# Designing a minibinder against a bacterial VOC domain-containing protein

The target is a VOC domain-containing protein from bacteria.

Target sequence: MREDGKIDYIEWPGGDLPATKAFYSAAFGWTFADYGPDYVAFEGQGTDGGFAKPQEGSSDRPLVILYAHDLEAMLDKVTAAGGVITAPIFSFPGGRRFHFTDPSGNELGVWSATGVE

Starting binder sequence: SKEKKEAERILDLLWKLSDKLNEIEKKYKDNKDIMELLRKVRKILAKGGHVQDNLAFQKKTLKFVREVVKIFEEEKPDLYEKVKEKLKEFMKDQ

Every structure and outcome below was computed, and none was measured in a laboratory.

## Arg39Gln/Ile44Met/Leu45Ile/Phe57Val

In the starting binder, the first incumbent, Arg39 lay against target Met1 and the like-charged Arg2, while Ile44 had no steady partner. Leu45 touched target Pro93 and Gly94, and Phe57 met target Tyr35 and Tyr39.

Computed binding hardly changed, and the incumbent stayed. Gln39 made no lasting contact and Ile45 lost target Gly94, but Met44 reached target Tyr35 and Val57 kept both tyrosines. Gains and losses may have cancelled.

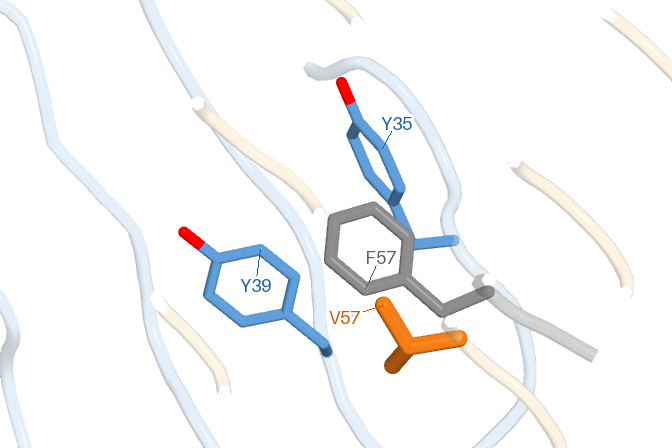
Phe57Val beside target Tyr35 and Tyr39, with the old side chain gray, the new one orange and target residues blue. The close-ups each come from a single predicted structure, whose polar contacts are dashed; a bond that most other predictions lack is treated as absent in the text.

## Trp15Phe/Asp53Asn

Trp15, on the binder's first helix, rested on target Ser91, Phe92 and Pro93. Asp53, in a binder loop, grazed target Gln55.

Computed binding went down, and the mutant, which could not be placed reliably, was discarded. Phenylalanine is smaller than tryptophan and has no hydrogen-bond donor in its side chain, which may have mattered, although the loss of charge at position 53 could also have contributed.

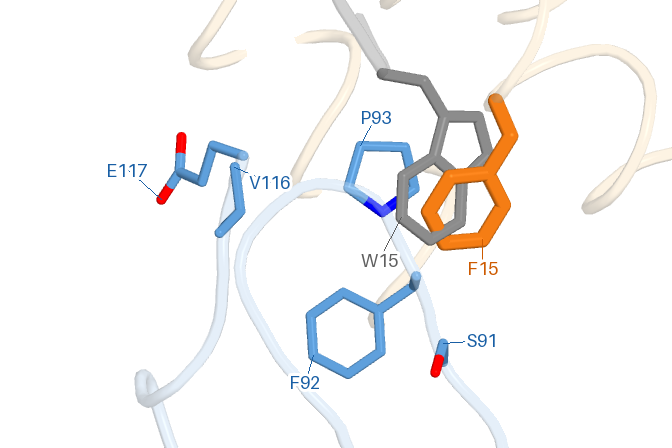
Trp15Phe with target Ser91, Phe92 and Pro93.

## Ala46Thr/Ala56Lys

Binder Ala46, on the second helix, nestled against target Phe92, Gly94 and Trp111. Ala56, on the third, brushed target Gly36 and Pro37.

This pair lowered computed binding and was dropped. No dependable structure emerged to show why. Threonine is polar and branches close to the backbone, so it may have suited neither the aromatic surroundings nor the helix; the long lysine was another suspect.

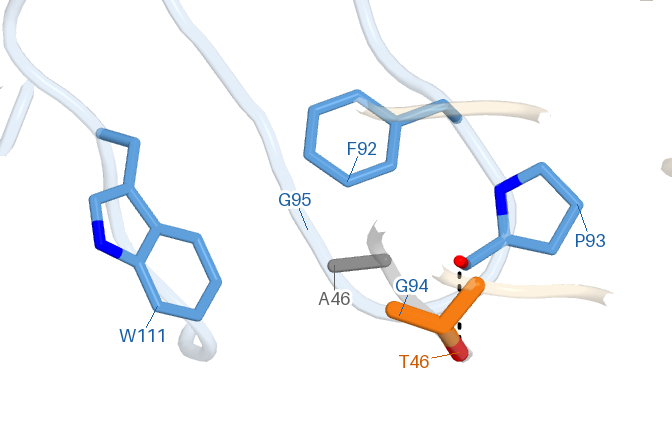
Ala46Thr among target Phe92, Gly94 and Trp111.

## Asp19Ser/Arg42Phe

The binder's Asp19 only skimmed target Glu117, whereas its Arg42 lay along target Gly94 and Ala113.

The incumbent held, as computed binding fell and the mutant's position became uncertain. A rigid ring may have followed this stretch of target less well than a flexible arginine, but the two substitutions were not separated.

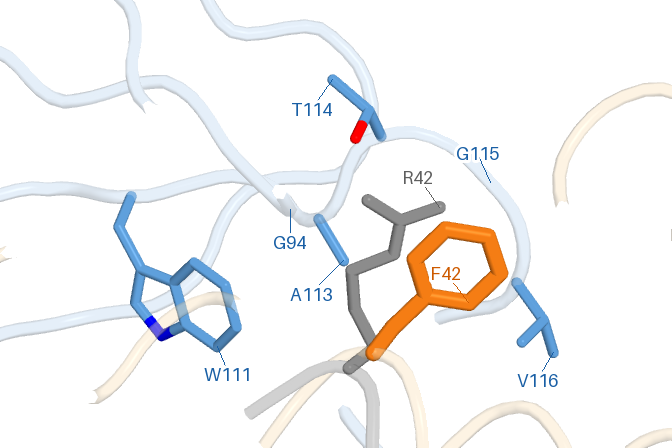
Arg42Phe near target Gly94, Trp111 and Ala113.

## Val51Phe/Phe64His

Val51, in the loop between the binder's second and third helices, touched only target Tyr39. Binder Phe64, on the third helix, had no consistent contact.

Computed binding went up, and the mutant became the incumbent. In a shifted pose, Phe51 spread across target Asp38, Tyr39, Ala52 and Gln55. His64 lay against target Tyr35 and hydrogen-bonded to the backbone of target Asp34. Either could have helped: the larger side chain covered surface that valine had not reached, and the polar ring offered a bond that phenylalanine could not.

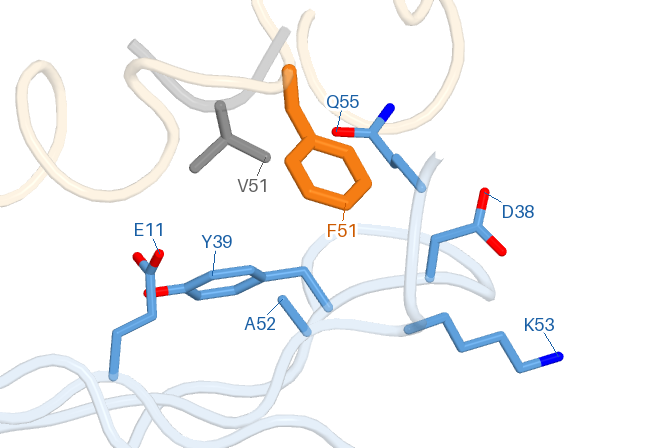
Val51Phe with target Asp38, Tyr39, Ala52 and Gln55.

## Trp15Ile/Phe57Ile

Two binder aromatics became isoleucine: Trp15, which covered target Ser91 to Pro93, and Phe57, which met target Tyr35 and Tyr39.

Computed binding dropped steeply, leaving no credible pose, and the mutant was rejected. Since valine had been tolerated at position 57 in an earlier combination, losing the broad ring at position 15 seemed the likelier cause.

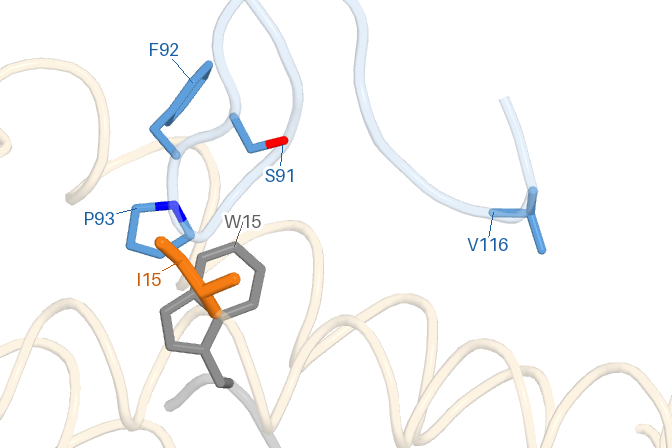
Trp15Ile facing target Ser91, Phe92 and Pro93.

## Leu14Met/Lys47Thr

Binder Leu14 leaned on target Pro93. Lys47, in the binder's loop, ran past target Tyr9, Tyr35, Tyr39 and Ala41 and formed a salt bridge with target Glu43.

A large fall in computed binding ruled the mutant out, and its placement was unresolved. Lysine can lay its hydrocarbon stem against aromatic rings while presenting a charge at its tip. Threonine has neither the reach nor the charge, a plausible explanation, though Leu14Met was never tested alone.

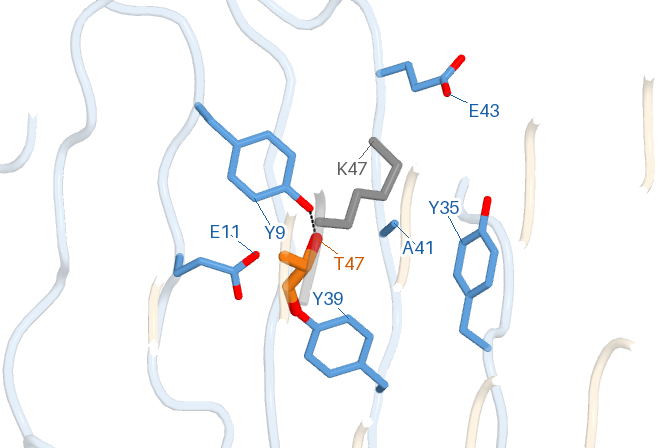
Lys47Thr amid target Tyr9, Tyr35, Tyr39, Ala41 and Glu43.

## Asn22Leu/Leu45Met/Ala56Val/Phe57Trp

Binder Asn22 lay at the fringe of target Val116, and Ala56 at that of target Tyr35 to Pro37. Leu45 contacted target Pro93 and Gly94, and Phe57 still met target Tyr35 and Tyr39.

Computed binding went far down, so none of these was kept. Added bulk may have crowded the interface, but without a trustworthy structure no single substitution could be blamed.

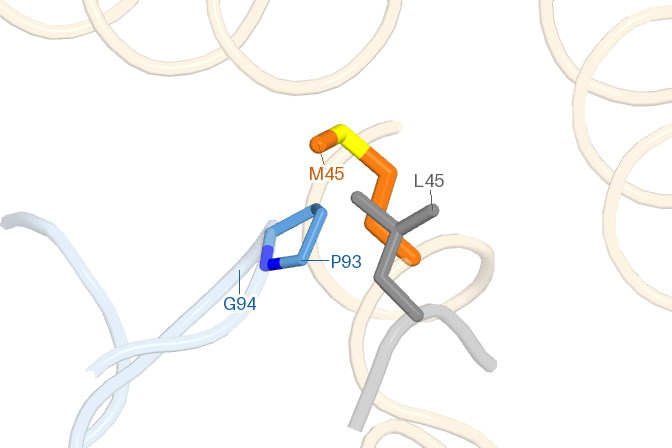
Leu45Met next to target Pro93 and Gly94.

## Lys43Arg/Ala46Phe

On the binder's second helix, Lys43 formed a salt bridge with target Asp48, close to the positive target Arg2. Ala46 touched target Phe92 and Trp111.

With both substitutions computed binding rose, giving a new incumbent. Arg43 bridged target Asp8 as well as Asp48, hydrogen-bonded to the Asp8 backbone and lay on target Tyr9. Phe46 added target Tyr9 and Ile65 to alanine's partners. Arginine's broad charged group and the ring's greater hydrophobic coverage may each have helped in this setting.

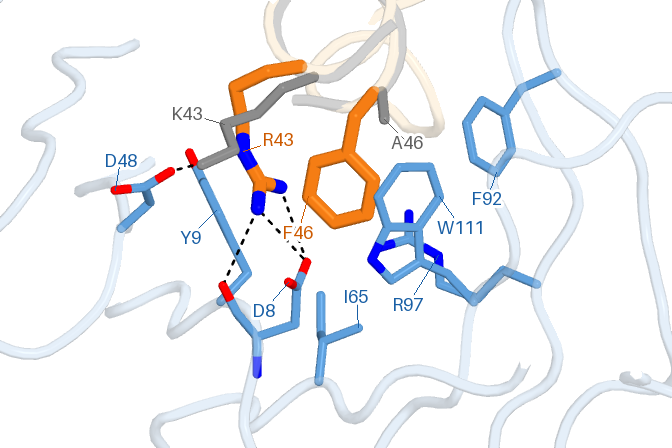
Lys43Arg/Ala46Phe with target Asp8, Tyr9, Asp48, Ile65, Phe92 and Trp111.

## Ile44Met/Lys47Glu/His50Ser/Asn54Lys

Binder Ile44 touched target Tyr35, and Lys47 lay among target Tyr9, Tyr35, Tyr39 and Ala41. Farther along the binder's loop, His50 hydrogen-bonded to target Arg97 and Asn54 grazed target Asp38.

The mutant lost heavily in computed binding, had no well-defined pose and was set aside. Met44 had been tolerated before. Reversing the charge at position 47, near the target's acidic Glu43, was more suspect, as was removing the histidine.

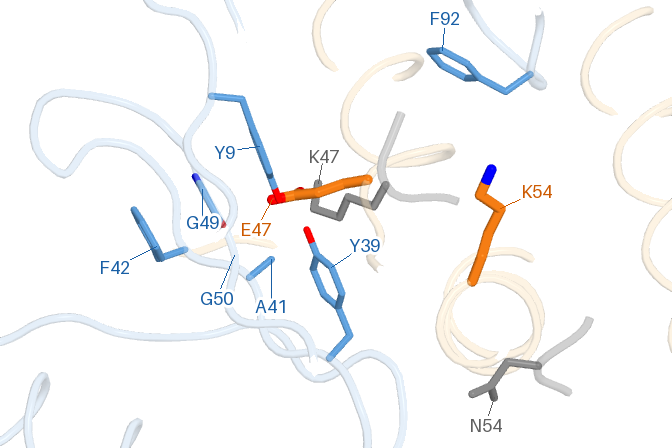
Lys47Glu/Asn54Lys laid onto the incumbent's pose, with target Tyr9, Tyr39 and Ala41.

## Arg39Leu/Asn54Asp

The binder's Arg39 sat near the like-charged target Arg2, and its Asn54 just reached target Asp38.

Computed binding declined, and the incumbent remained. Leu39 settled against target Arg2, removing one repulsion, but Asp54 introduced another beside target Asp38. Binder His50 also lost its hydrogen bond to target Arg97, and His64 its bond to the target Asp34 backbone. The new charge conflict may have outweighed the relief.

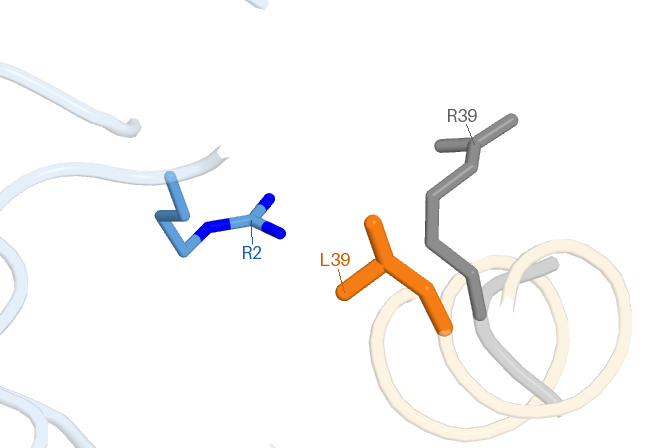
Arg39Leu alongside target Arg2.

## Phe46Ala/His64Phe

Both substitutions restored starting residues. Binder Phe46 had contacted target Tyr9, Ile65, Phe92 and Trp111, while His64 had lain on target Tyr35 and bonded to the target Asp34 backbone.

Down went computed binding, by a wide margin, and the mutant was abandoned without a reliable pose. Alanine had served at position 46 in earlier incumbents, so suspicion fell more on position 64, where phenylalanine could not supply histidine's hydrogen bond.

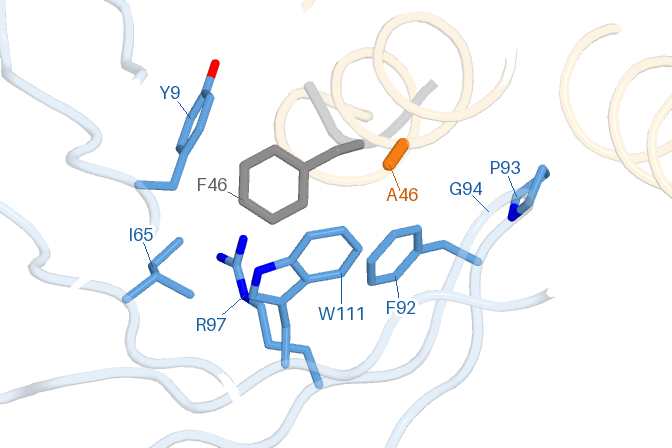
Phe46Ala with target Tyr9, Ile65, Phe92 and Trp111.

## Trp15Tyr/Arg43Lys/Phe46Ala/Lys60Ala

Binder Trp15 covered target Ser91 to Pro93, and Arg43 bridged target Asp8 and Asp48. Phe46 sat among target Tyr9, Ile65, Phe92 and Trp111, and Lys60 touched target Tyr35.

Computed binding increased, and this mutant took over as incumbent. Tyr15 kept tryptophan's contacts and added hydrogen bonds to the backbone of target Ser91 and Phe92. Lys43 paired with target Glu43 and Asp48, Ala46 retained only target Trp111, and Ala60 still touched target Tyr35. Binder Ser18 and Leu45 gained hydrogen bonds around target Pro93 and Gly94.

Because positions 43 and 46 had merely reverted, the advance over the Val51Phe/Phe64His design came from Trp15Tyr and Lys60Ala together. A ring bearing a hydroxyl plausibly suited a surface with exposed backbone, though alanine's share remained unknown.

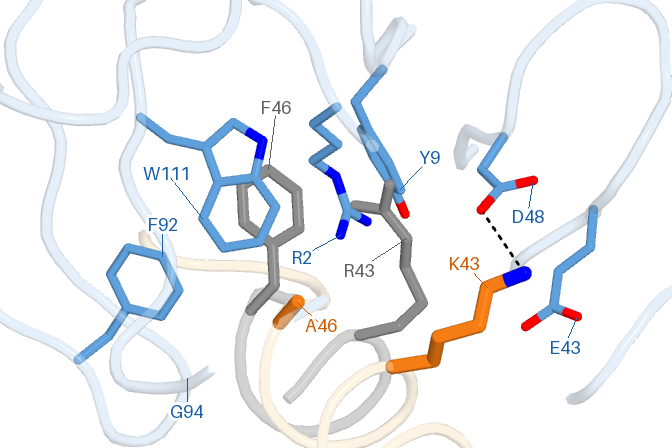
Arg43Lys/Phe46Ala near target Glu43, Asp48, Phe92 and Trp111.

## Phe51Glu/Phe57Met

Binder Phe51 spanned target Asp38, Tyr39, Ala52 and Gln55, while Phe57 rested against target Tyr35 and Tyr39.

The result was a sharp decrease in computed binding, and the incumbent stood. The pose shifted, with Met57 keeping both tyrosines. Glu51, however, retained only target Tyr39 and approached the like-charged target Glu11. Lost packing and repulsion at position 51 were the probable causes.

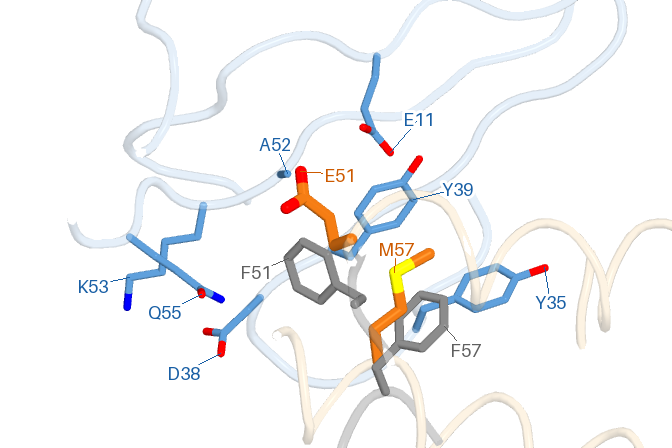
Phe51Glu/Phe57Met with target Glu11, Tyr35, Asp38, Tyr39, Ala52 and Gln55.

## Gly48Leu/Ala60Met

Gly48, in the binder's loop, made glancing contact with target Glu11 and Tyr39. Binder Ala60 touched target Tyr35.

Computed binding sank far below that of the incumbent, which was retained. Leu48 lay against target Pro93, away from glycine's former neighbors, and Met60 found no stable partner. Binder Lys43 lost its salt bridge to target Asp48. Glycine permits tight turns and close approach, so replacing it may have disturbed the fit.

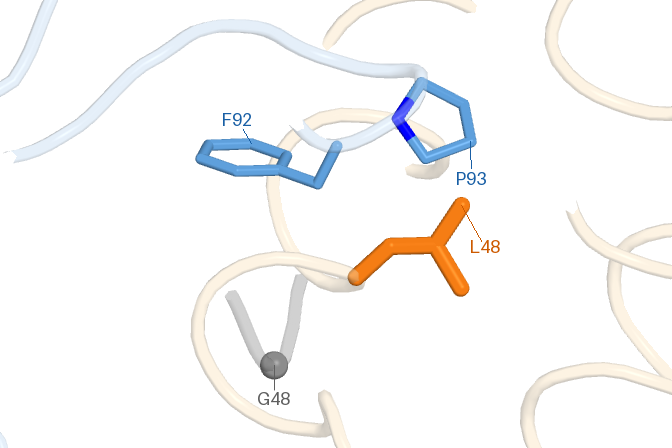
Gly48Leu with target Phe92 and Pro93, the old binder laid onto the new pose.

## Leu45Trp/Ala46Phe

Binder Leu45 touched target Pro93 and shared a backbone hydrogen bond with target Gly94. Its neighbor Ala46 contacted target Trp111.

Computed binding went down substantially, and the mutant was not adopted. Trp45 lay on target Pro93 and Gly94 without the backbone bond, and Phe46 reached target Tyr9, Phe92 and Trp111. Binder Ser18 lost its bonds to target Pro93 and Thr114. Phe46 had appeared in an improved mutant earlier, so tryptophan, or the two rings together, probably disrupted the polar contacts despite adding packing.

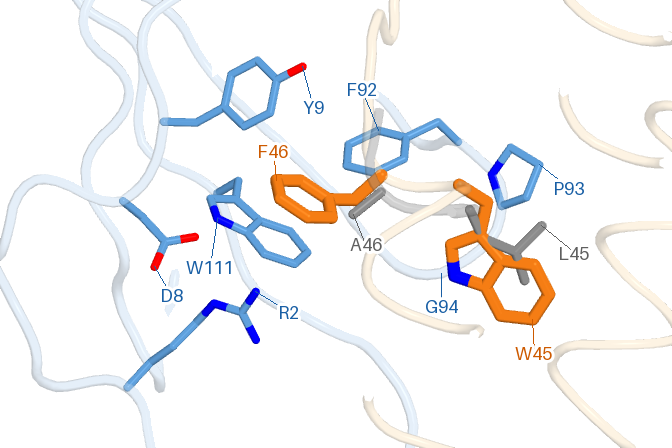
Leu45Trp/Ala46Phe against target Tyr9, Phe92, Pro93, Gly94 and Trp111.

## The resulting binder

The best design carried Trp15Tyr/Val51Phe/Lys60Ala/Phe64His. Its computed binding was far above that of the start, and its interface was predicted with confidence.

Final binder sequence: SKEKKEAERILDLLYKLSDKLNEIEKKYKDNKDIMELLRKVRKILAKGGHFQDNLAFQKATLKHVREVVKIFEEEKPDLYEKVKEKLKEFMKDQ

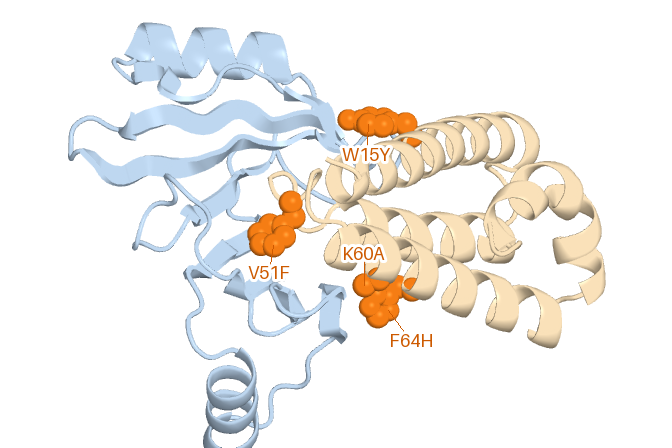
The whole complex, with the target pale blue, the binder pale orange and side chains that differ from the start as orange spheres.

## What the target wants from a binder

The predictions favored packing combined with hydrogen bonds on two patches, although every substitution was tested in company. At the target's Ser91 to Gly94 stretch, they favored an aromatic ring with a hydroxyl at binder position 15, supported by Leu11, Leu14, Ser18 and Leu45. Around target Tyr35 and Tyr39, they favored a large hydrophobic ring at binder position 51, a hydrogen-bonding ring at 64 and alanine at 60, with Phe57 alongside. Between the patches, positive side chains at binder positions 43 and 47 complemented target Glu43 and Asp48. Binder position 46 accepted alanine or phenylalanine, depending on context.

The predictions disfavored mutants with acidic residues at binder positions 47, 51 or 54, all near target carboxylates, and those with phenylalanine or isoleucine at 15. They also went against mutants with tryptophan at 45 or leucine in place of Gly48, where added packing came with the loss of polar contacts.